Nanobody variants against the thiol reductase GILT

The nanobody covered a mixed surface of helices, strands and loops on its target, the gamma interferon inducible lysosomal thiol reductase (GILT) from Agaricomycetes. Every statement about binding here rests on a prediction, and the structures, too, were computed rather than measured.

Target sequence: MYLPLLTLLFVLVSASPHVPLVDQTASDRTFDSRVPVQLGVMSKCPDALLCESTFNEVLGKVGDKMDLSLVYVAKFDESEPDFGGIICKHGAEECAGNVQQLCIAKYASPDQWWNFVQCQNFEGTAQIGKPSVALKCAEAAQIDWNASGAGQCAGEDGSGKEDEGVDLLRKSVRLAHDLEVTKSCTIIINSRRVCVHDGTWKECEGGHTVNDFVRQINDEYDRLNSFRG

Starting nanobody: EVQLLESGGGEVQPGGSLRLSCAASGFIIGLQVMSWYRQAPGKQREWVSVIRLNFREEYAESVKGRFTISRDNAKNTLYLQMSSLRAEDTAVYYCVRFVGSGSPDNEDPVDYWGQGTLVTVKP

Computed backbone of the complex, before any changes:
């Protein structure tokens, strides 16, 4: 099977390095396969907030080469009546925060999603997951909570208990489990665990500075886009 | 080794429904951008739908509102729920894995194709 190439770089309103550059129109050229990056996190975890702050800077430098997402660390307990049997380390509010972030990731743009997460983090770990904070941070990120679909997904009041959002949480927690990601924060670049922050930086053979992650992402981007099939 | 095994194709009357499945092995489906393509007799392969790492779903205009892509990370399986089927939906449907976080709009390279499953919508 043969696929054509894409070359054109679109830069619209993005004044912020957080925003991946838009769709290139291919004529014959280089591929623009972005590097998938996951952070294994718990929404109320201080280690997650630190990793997300670090990757906020990474996005500012190489956001056009990467596709960032969050994968949520929690436990399954089918006897738990709330959140589809998911038990979150920092309580029900953490599960709600996880659902809120997942629903926003599904229904808002990448910029809006990341701004929403950063807004919650700025409020602090004690505030993440509260329905009023989710609604406030959606407004700050210019997300219409209900019109976007996020409200149906996470609850119109932001409770995080609606079926769609809970299903997203179960899927994300299953993925974290299958990846053997047990620590918030765990950094995965192109399906490889490259670093952990759990009180301190651990298992970071390629380094753990913003520039170290930038280099690792650039290297993966170059490798992915030199593929000739 | 990477494998993509489609199933669920068959014959259906106009207006009918089918659910296609793609069982993946050799990789974790939740870490990949996954897609459905189709090829009607005598035509080029065309993109149908994609599901991204953040669960966003995108659809070709010709199938919006009638088809739903999803995946089940626990079963490592991609799905395409097709409803309100029409004669022009007759095609071989392929499960697809992109390189990296590729996009059909960017014409990024396809890493693996399934062998396809035939859907025939009777005239």
């Amino acid at each position: 099977m043969y696929l054509p190439l894409l070359t054109l770089l679109f830069v619209l309103v993005s004044a912020s390095p957080h925003v991946p550059l838009v769709d290139q129109t291919a004529s014959d050229r280089t591929f623009d396969s972005r590097v998938p990056v996951q952070l294994g996190v718990m929404s109320k975890c201080p280690d997650a907030l630190l990793c997300e702050s670090t990757f906020n800077e990474v996005l500012g430098k190489v956001g056009d080469k990467m596709d960032l997402s969050l994968v949520y660390v929690a436990k399954f307990d089918e006897s738990e009546p709330d959140f589809g049997g998911i038990i979150c380390k920092h309580g029900a509010e953490e599960c709600a925060g996880n659902v809120q972030q997942l629903c926003i990731a599904k229904y808002a743009s990448p910029d809006q999603w990341w701004n929403f997460v950063q807004c919650q983090n700025f409020e602090g770990t004690a505030q993440i997951g509260k329905p009023s904070v989710a609604l406030k941070c959606a407004e700050a990120a210019q997300i219409d909570w209900n019109a976007s679909g996020a409200g149906q997904c996470a609850g119109e009041d932001g409770s995080g208990k609606e079926d769609e959002g809970v299903d997203l949480l179960r899927k994300s927690v299953r993925l974290a489990h299958d990846l053997e990601v047990t620590k918030s924060c765990t950094i995965i670049i192109n399906s490889r665990r490259v670093c952990v922050h759990d009180g301190t930086w651990k298992e970071c053979e390629g380094g753990h500075t913003v520039n170290d992650f930038v280099r690792q992402i650039n290297d993966e981007y170059d490798r992915l886009n030199s593929f000739r099939g | 080794e990477v494998q993509l095994l489609e199933s669920g194709g068959g014959e259906v009357q106009p207006g009918g429904s089918l659910r296609l499945s793609c069982a993946a092995s050799g990789f974790i489906i939740g870490l990949q951008v996954m897609s459905w393509y189709r090829q009607a007799p005598g035509k080029q392969r065309e993109w149908v739908s994609v599901i991204r790492l953040n669960f966003r779903e995108e659809y070709a205009e010709s199938v919006k509102g009638r088809f739903t892509i999803s995946r089940d990370n626990a079963k490592n399986t991609l799905y395409l729920q097709m409803s309100s089927l029409r004669a022009e939906d007759t095609a071989v449907y392929y499960c697809v894995r992109f390189v990296g976080s590729g996009s059909p709009d960017n014409e990024d390279p396809v890493d693996y194709w399934g062998q396809g499953t035939l859907v025939t919508v009777k005239p």

Residues are numbered sequentially along each chain, without an antibody numbering scheme. In the starting nanobody, which served as the first lead, CDR1 lay near target Q38, L179 and S191. CDR2 reached target P36 and the helices bearing A105 and K171, while CDR3 followed the target loop from F31 to R34. Each design added one nanobody mutation to the current lead and was compared with it.

1. With L53W in CDR2, computed binding went down sharply. Leucine had rested against target P36 on a strand, whereas the tryptophan variant could not be placed reliably on the target. The large indole ring probably did not fit, and leucine was kept.

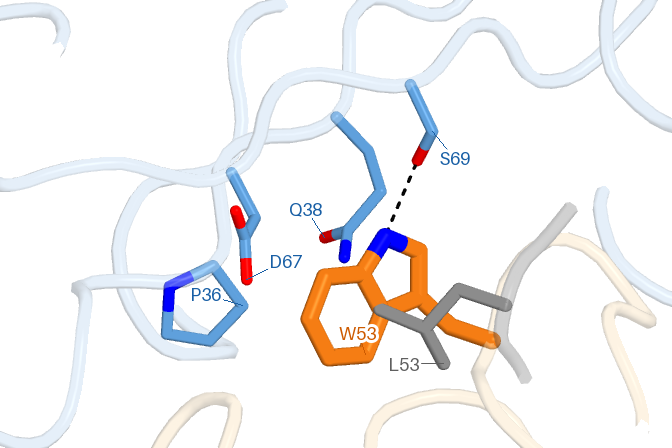
Nanobody mutation L53W, with the old side chain in gray, the new one in orange, and target P36, Q38, D67 and S69 in blue. Only one of the repeated predictions is pictured each time, with dashes for its possible hydrogen bonds; the description keeps to bonds found in a majority of the models.

2. P109N in CDR3 sent computed binding up. Proline had lain against target F31; asparagine instead hydrogen-bonded to target S33. The pose shifted, bringing nanobody D108 against F31 and parting nanobody L31 from target Q38. A polar, more flexible residue may have suited this largely polar loop better. This design became the current lead.

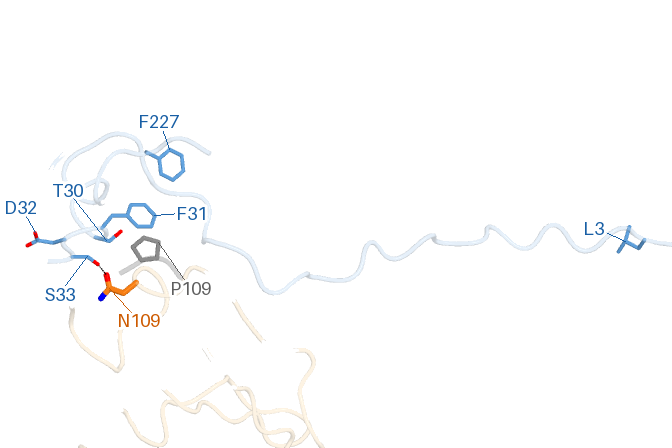
P109N beside target T30, F31, D32 and S33.

3. D108P in CDR3 left computed binding about the same. Proline leaned on target F31 as aspartate had, suggesting that this contact did not need a negative charge. The mutation was not carried forward.

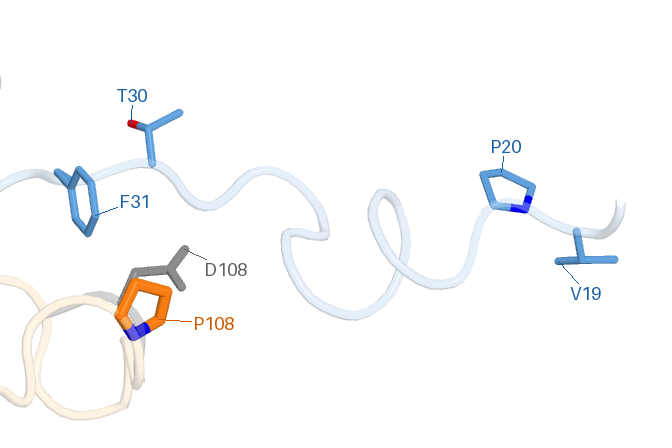
D108P with target V19, P20, T30 and F31.

4. After S101W in CDR3, computed binding went far down. Serine had made a backbone-to-backbone hydrogen bond with target R34 and sat against target D67, hydrogen-bonding to it as well. No dependable arrangement emerged with tryptophan, which was probably too bulky for this polar site. Serine stayed.

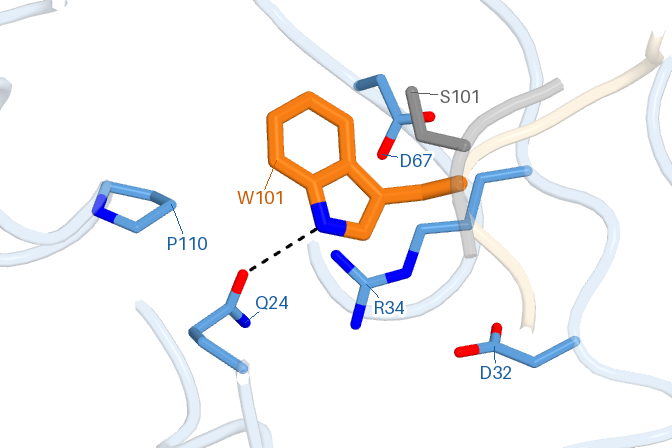
S101W among target D32, R34, D67 and P110.

5. N54Y in CDR2 drove computed binding steeply down. Asparagine had nestled against target A105 on a helix, but with tyrosine the position of the whole nanobody became uncertain. So close an approach to the helix may have left no room for an aromatic ring, and the mutation was dropped.

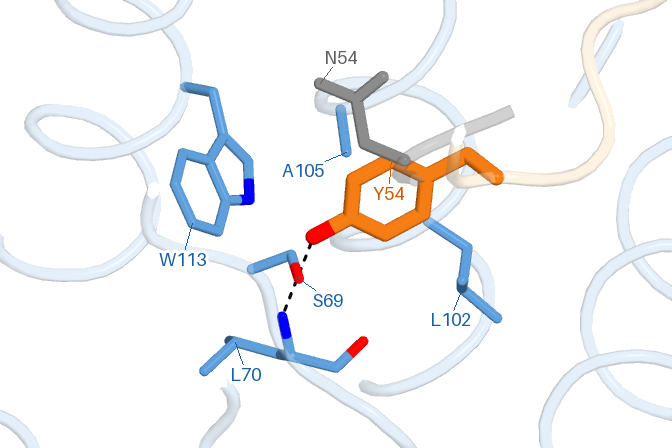
N54Y near target L102, A105 and W113.

6. For S101D in CDR3, computed binding went down. Aspartate preserved the backbone bond to target R34 and added a salt bridge with it, but put a negative charge beside target D67, serine's former hydrogen-bond partner. Nanobody V99 also lost its backbone bond to target S33. Trading a hydrogen bond for repulsion at D67 apparently outweighed the salt bridge, and the current lead stood.

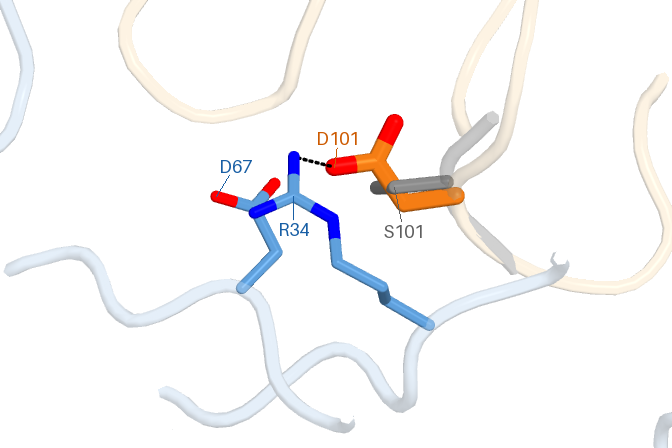
S101D with target R34 and D67.

7. With V99R in CDR3, computed binding went up. Arginine maintained valine's contact with target L224, plausibly through its long aliphatic stem, although the backbone bond to target S33 disappeared. Elsewhere, nanobody I28 met target L179, and nanobody R56 hydrogen-bonded to the backbone of target A105. The benefit may therefore have come from a small resettling of the interface. The current lead now carried P109N and V99R.

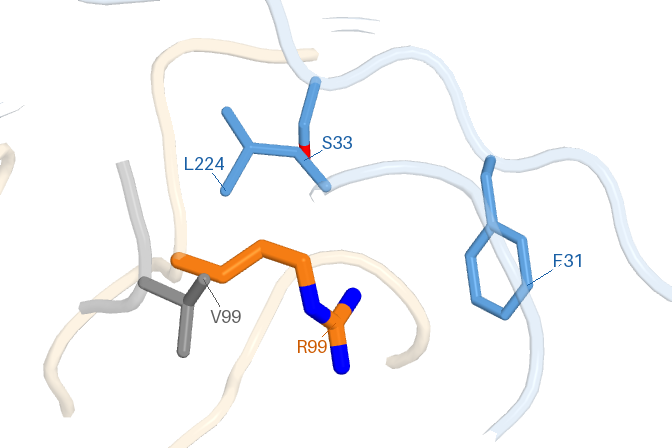
V99R alongside target F31, S33 and L224.

8. Y112Q in CDR3 made little difference to computed binding. Neither residue had a lasting contact with the target. The bond from nanobody R56 to target A105 was lost without evident cost, suggesting that it contributed little. Tyrosine was retained.

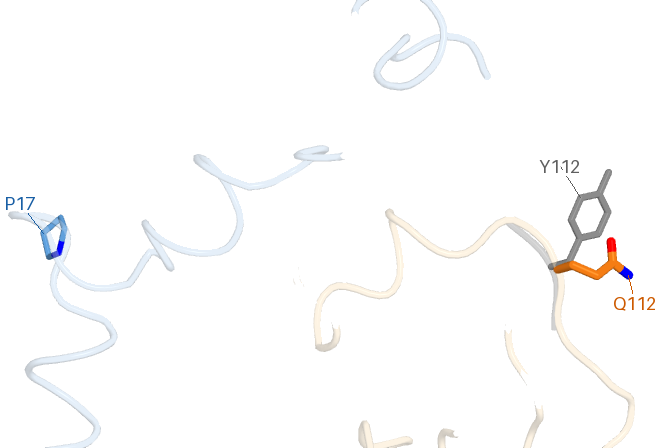
Y112Q and target P17.

9. Under L53P in CDR2, computed binding held roughly steady. Proline gave up leucine's contact with target P36 and only grazed target Q38 and S69. Taken with design 1, this suggested that avoiding bulk here mattered more than touching P36. The current lead was unchanged.

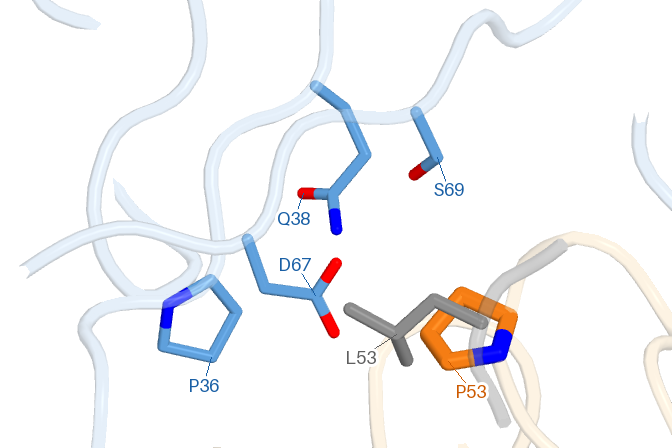
L53P near target P36, Q38, D67 and S69.

10. D108L in CDR3 kept computed binding about level. Aspartate had touched target F31, while leucine spread across target R29, T30 and F31. The broader contact brought no clear predicted benefit, perhaps because this loop offered no real hydrophobic pocket, and leucine was not adopted.

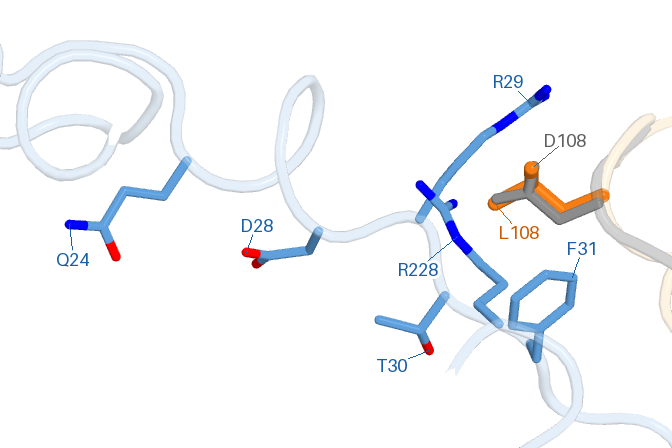
D108L beside target D28, R29, T30 and F31.

11. With D108E in CDR3, computed binding scarcely moved. Glutamate preserved the charge but lost the contact with target F31 and found no stable replacement. That contact thus seemed dispensable, although aspartate remained in the current lead.

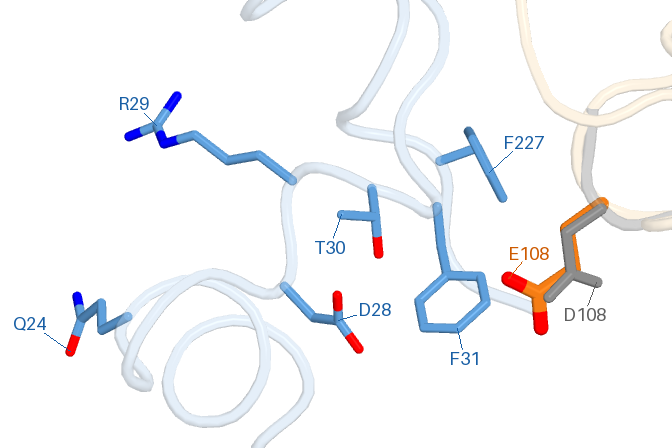
D108E with target R29, T30, F31 and F227.

12. N106K in CDR3 produced no real change in computed binding. Asparagine had hydrogen-bonded to the backbone of target T30, a residue that lysine merely brushed, and nanobody R56 lost its bond to target A105. Neither bond appeared essential. The mutation was set aside.

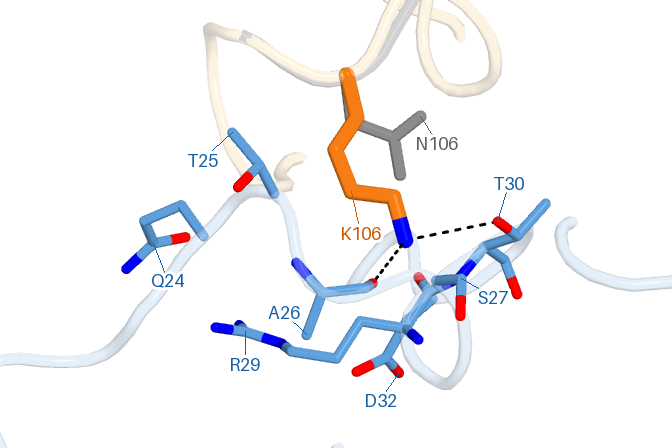
N106K among target S27, R29, T30 and D32.

13. L31A in CDR1 moved computed binding up. Leucine had pressed against target Q38, L179 and S191, whereas alanine only skimmed these and target L175. Nanobody I28 gained a contact with target D178, so removing bulk may have let CDR1 settle better against that helix. L31A joined P109N and V99R in the current lead.

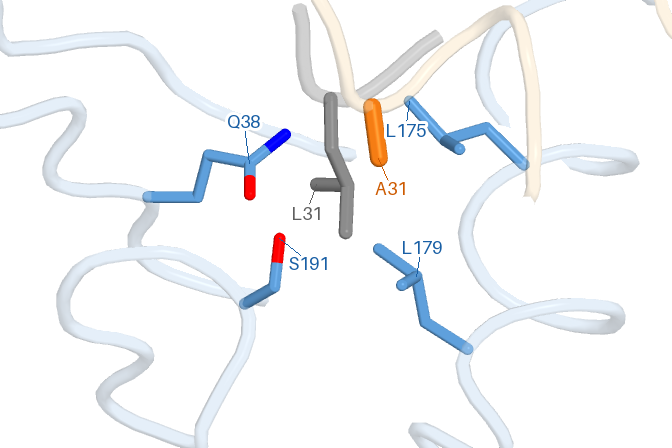
L31A facing target Q38, L175, L179 and S191.

14. When D108L was made in this new background, computed binding stayed much the same. Leucine again extended the contact from target F31 to R29 and T30. As in design 10, touching more of the target did not by itself improve the prediction, and aspartate was kept.

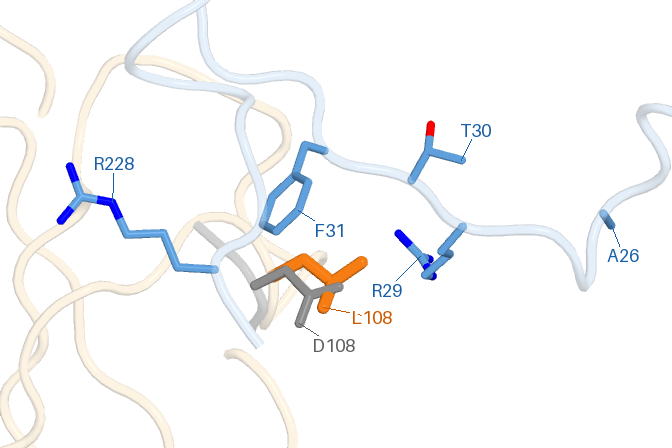
D108L near target A26, R29, T30 and F31.

15. S101P in CDR3 brought computed binding down. Proline kept the backbone bond to target R34 and touched target R34, P36 and D67, but could not donate a hydrogen bond to D67. Nanobody Q32 also lost its bond to target S191, and nanobody L53 its contact with P36. Together with designs 4 and 6, this pointed to a preference for a small hydrogen-bond donor. Serine remained.

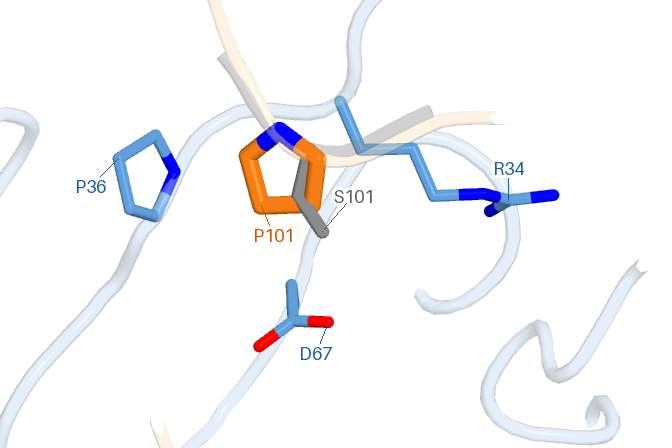
S101P beside target R34, P36 and D67.

16. Following G102Y in CDR3, computed binding went down. Glycine had lightly touched target D32 and S33. Tyrosine lay against target F31 in place of nanobody D108, and nanobody N109 gained a bond to the F31 backbone. Since the D108 contact had seemed dispensable, these changes did not readily explain the decline; the loop may have needed glycine's flexibility. The mutation was discarded.

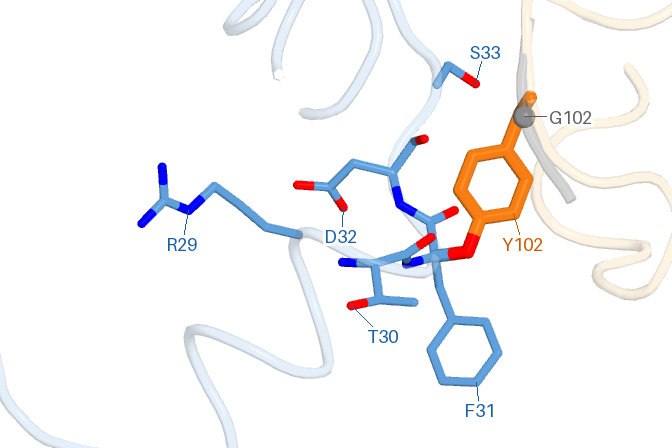
G102Y along target T30, F31, D32 and S33.

17. G30N in CDR1 took computed binding down. Both residues made only glancing contact with target L175, but nanobody I28 parted from target L179, and nanobody framework residues R71 and N73 lost their hydrogen bonds to target K171. The added side chain may have altered how the nanobody sat along this helix. Glycine was retained.

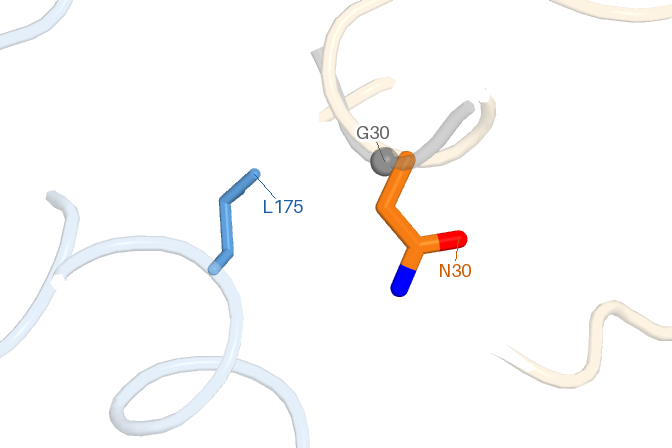
G30N next to target L175.

The best nanobody overall was design 13, which combined L31A, V99R and P109N. Its computed binding was far above that of the start, and its interface was predicted with confidence.

Best design: EVQLLESGGGEVQPGGSLRLSCAASGFIIGAQVMSWYRQAPGKQREWVSVIRLNFREEYAESVKGRFTISRDNAKNTLYLQMSSLRAEDTAVYYCVRFRGSGSPDNEDNVDYWGQGTLVTVKP

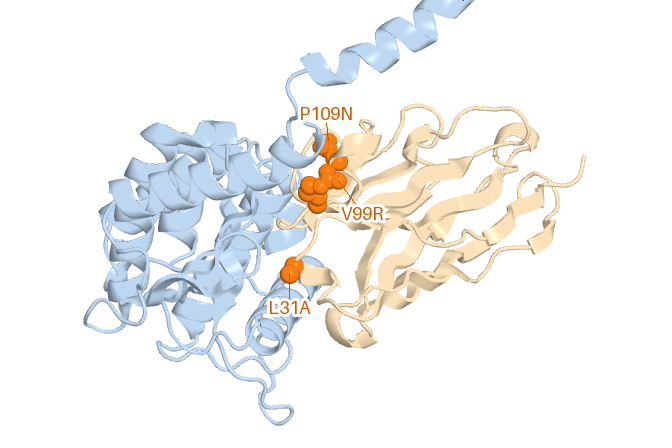
The whole final complex, with the target in pale blue, the nanobody in pale orange, and the side chains that differ from the start as orange spheres.

Against this target, the predictions favored a largely polar CDR3. Nanobody S101 showed the clearest preference: a small donor beside target D67, with its backbone bonded to target R34. Asparagine was preferred to proline at nanobody position 109, where it bonded to target D32 and S33, and arginine to valine at 99, against target L224 despite the like charge of target R228 nearby. In CDR1, the predictions favored small residues at 30 and 31, with I28 against target D178 and L179 and Q32 bonded to target S191.

The rest of the modelled interface included nanobody N54 against target A105, the aromatic F55 against target L102, K106, L168 and K171, and the acidic E57 in a salt bridge with target K106. Nanobody R56 bonded to the backbone of target A108, and framework R71 and N73 to target K171. Of this group only N54 was varied, so the needs of the others remained untested.

The predictions disfavored large aromatics at nanobody positions 53, 54, 101 and 102, aspartate or proline at 101, and asparagine at 30. They were indifferent to the mutations tried at 106, 108 and 112, even when those added contacts.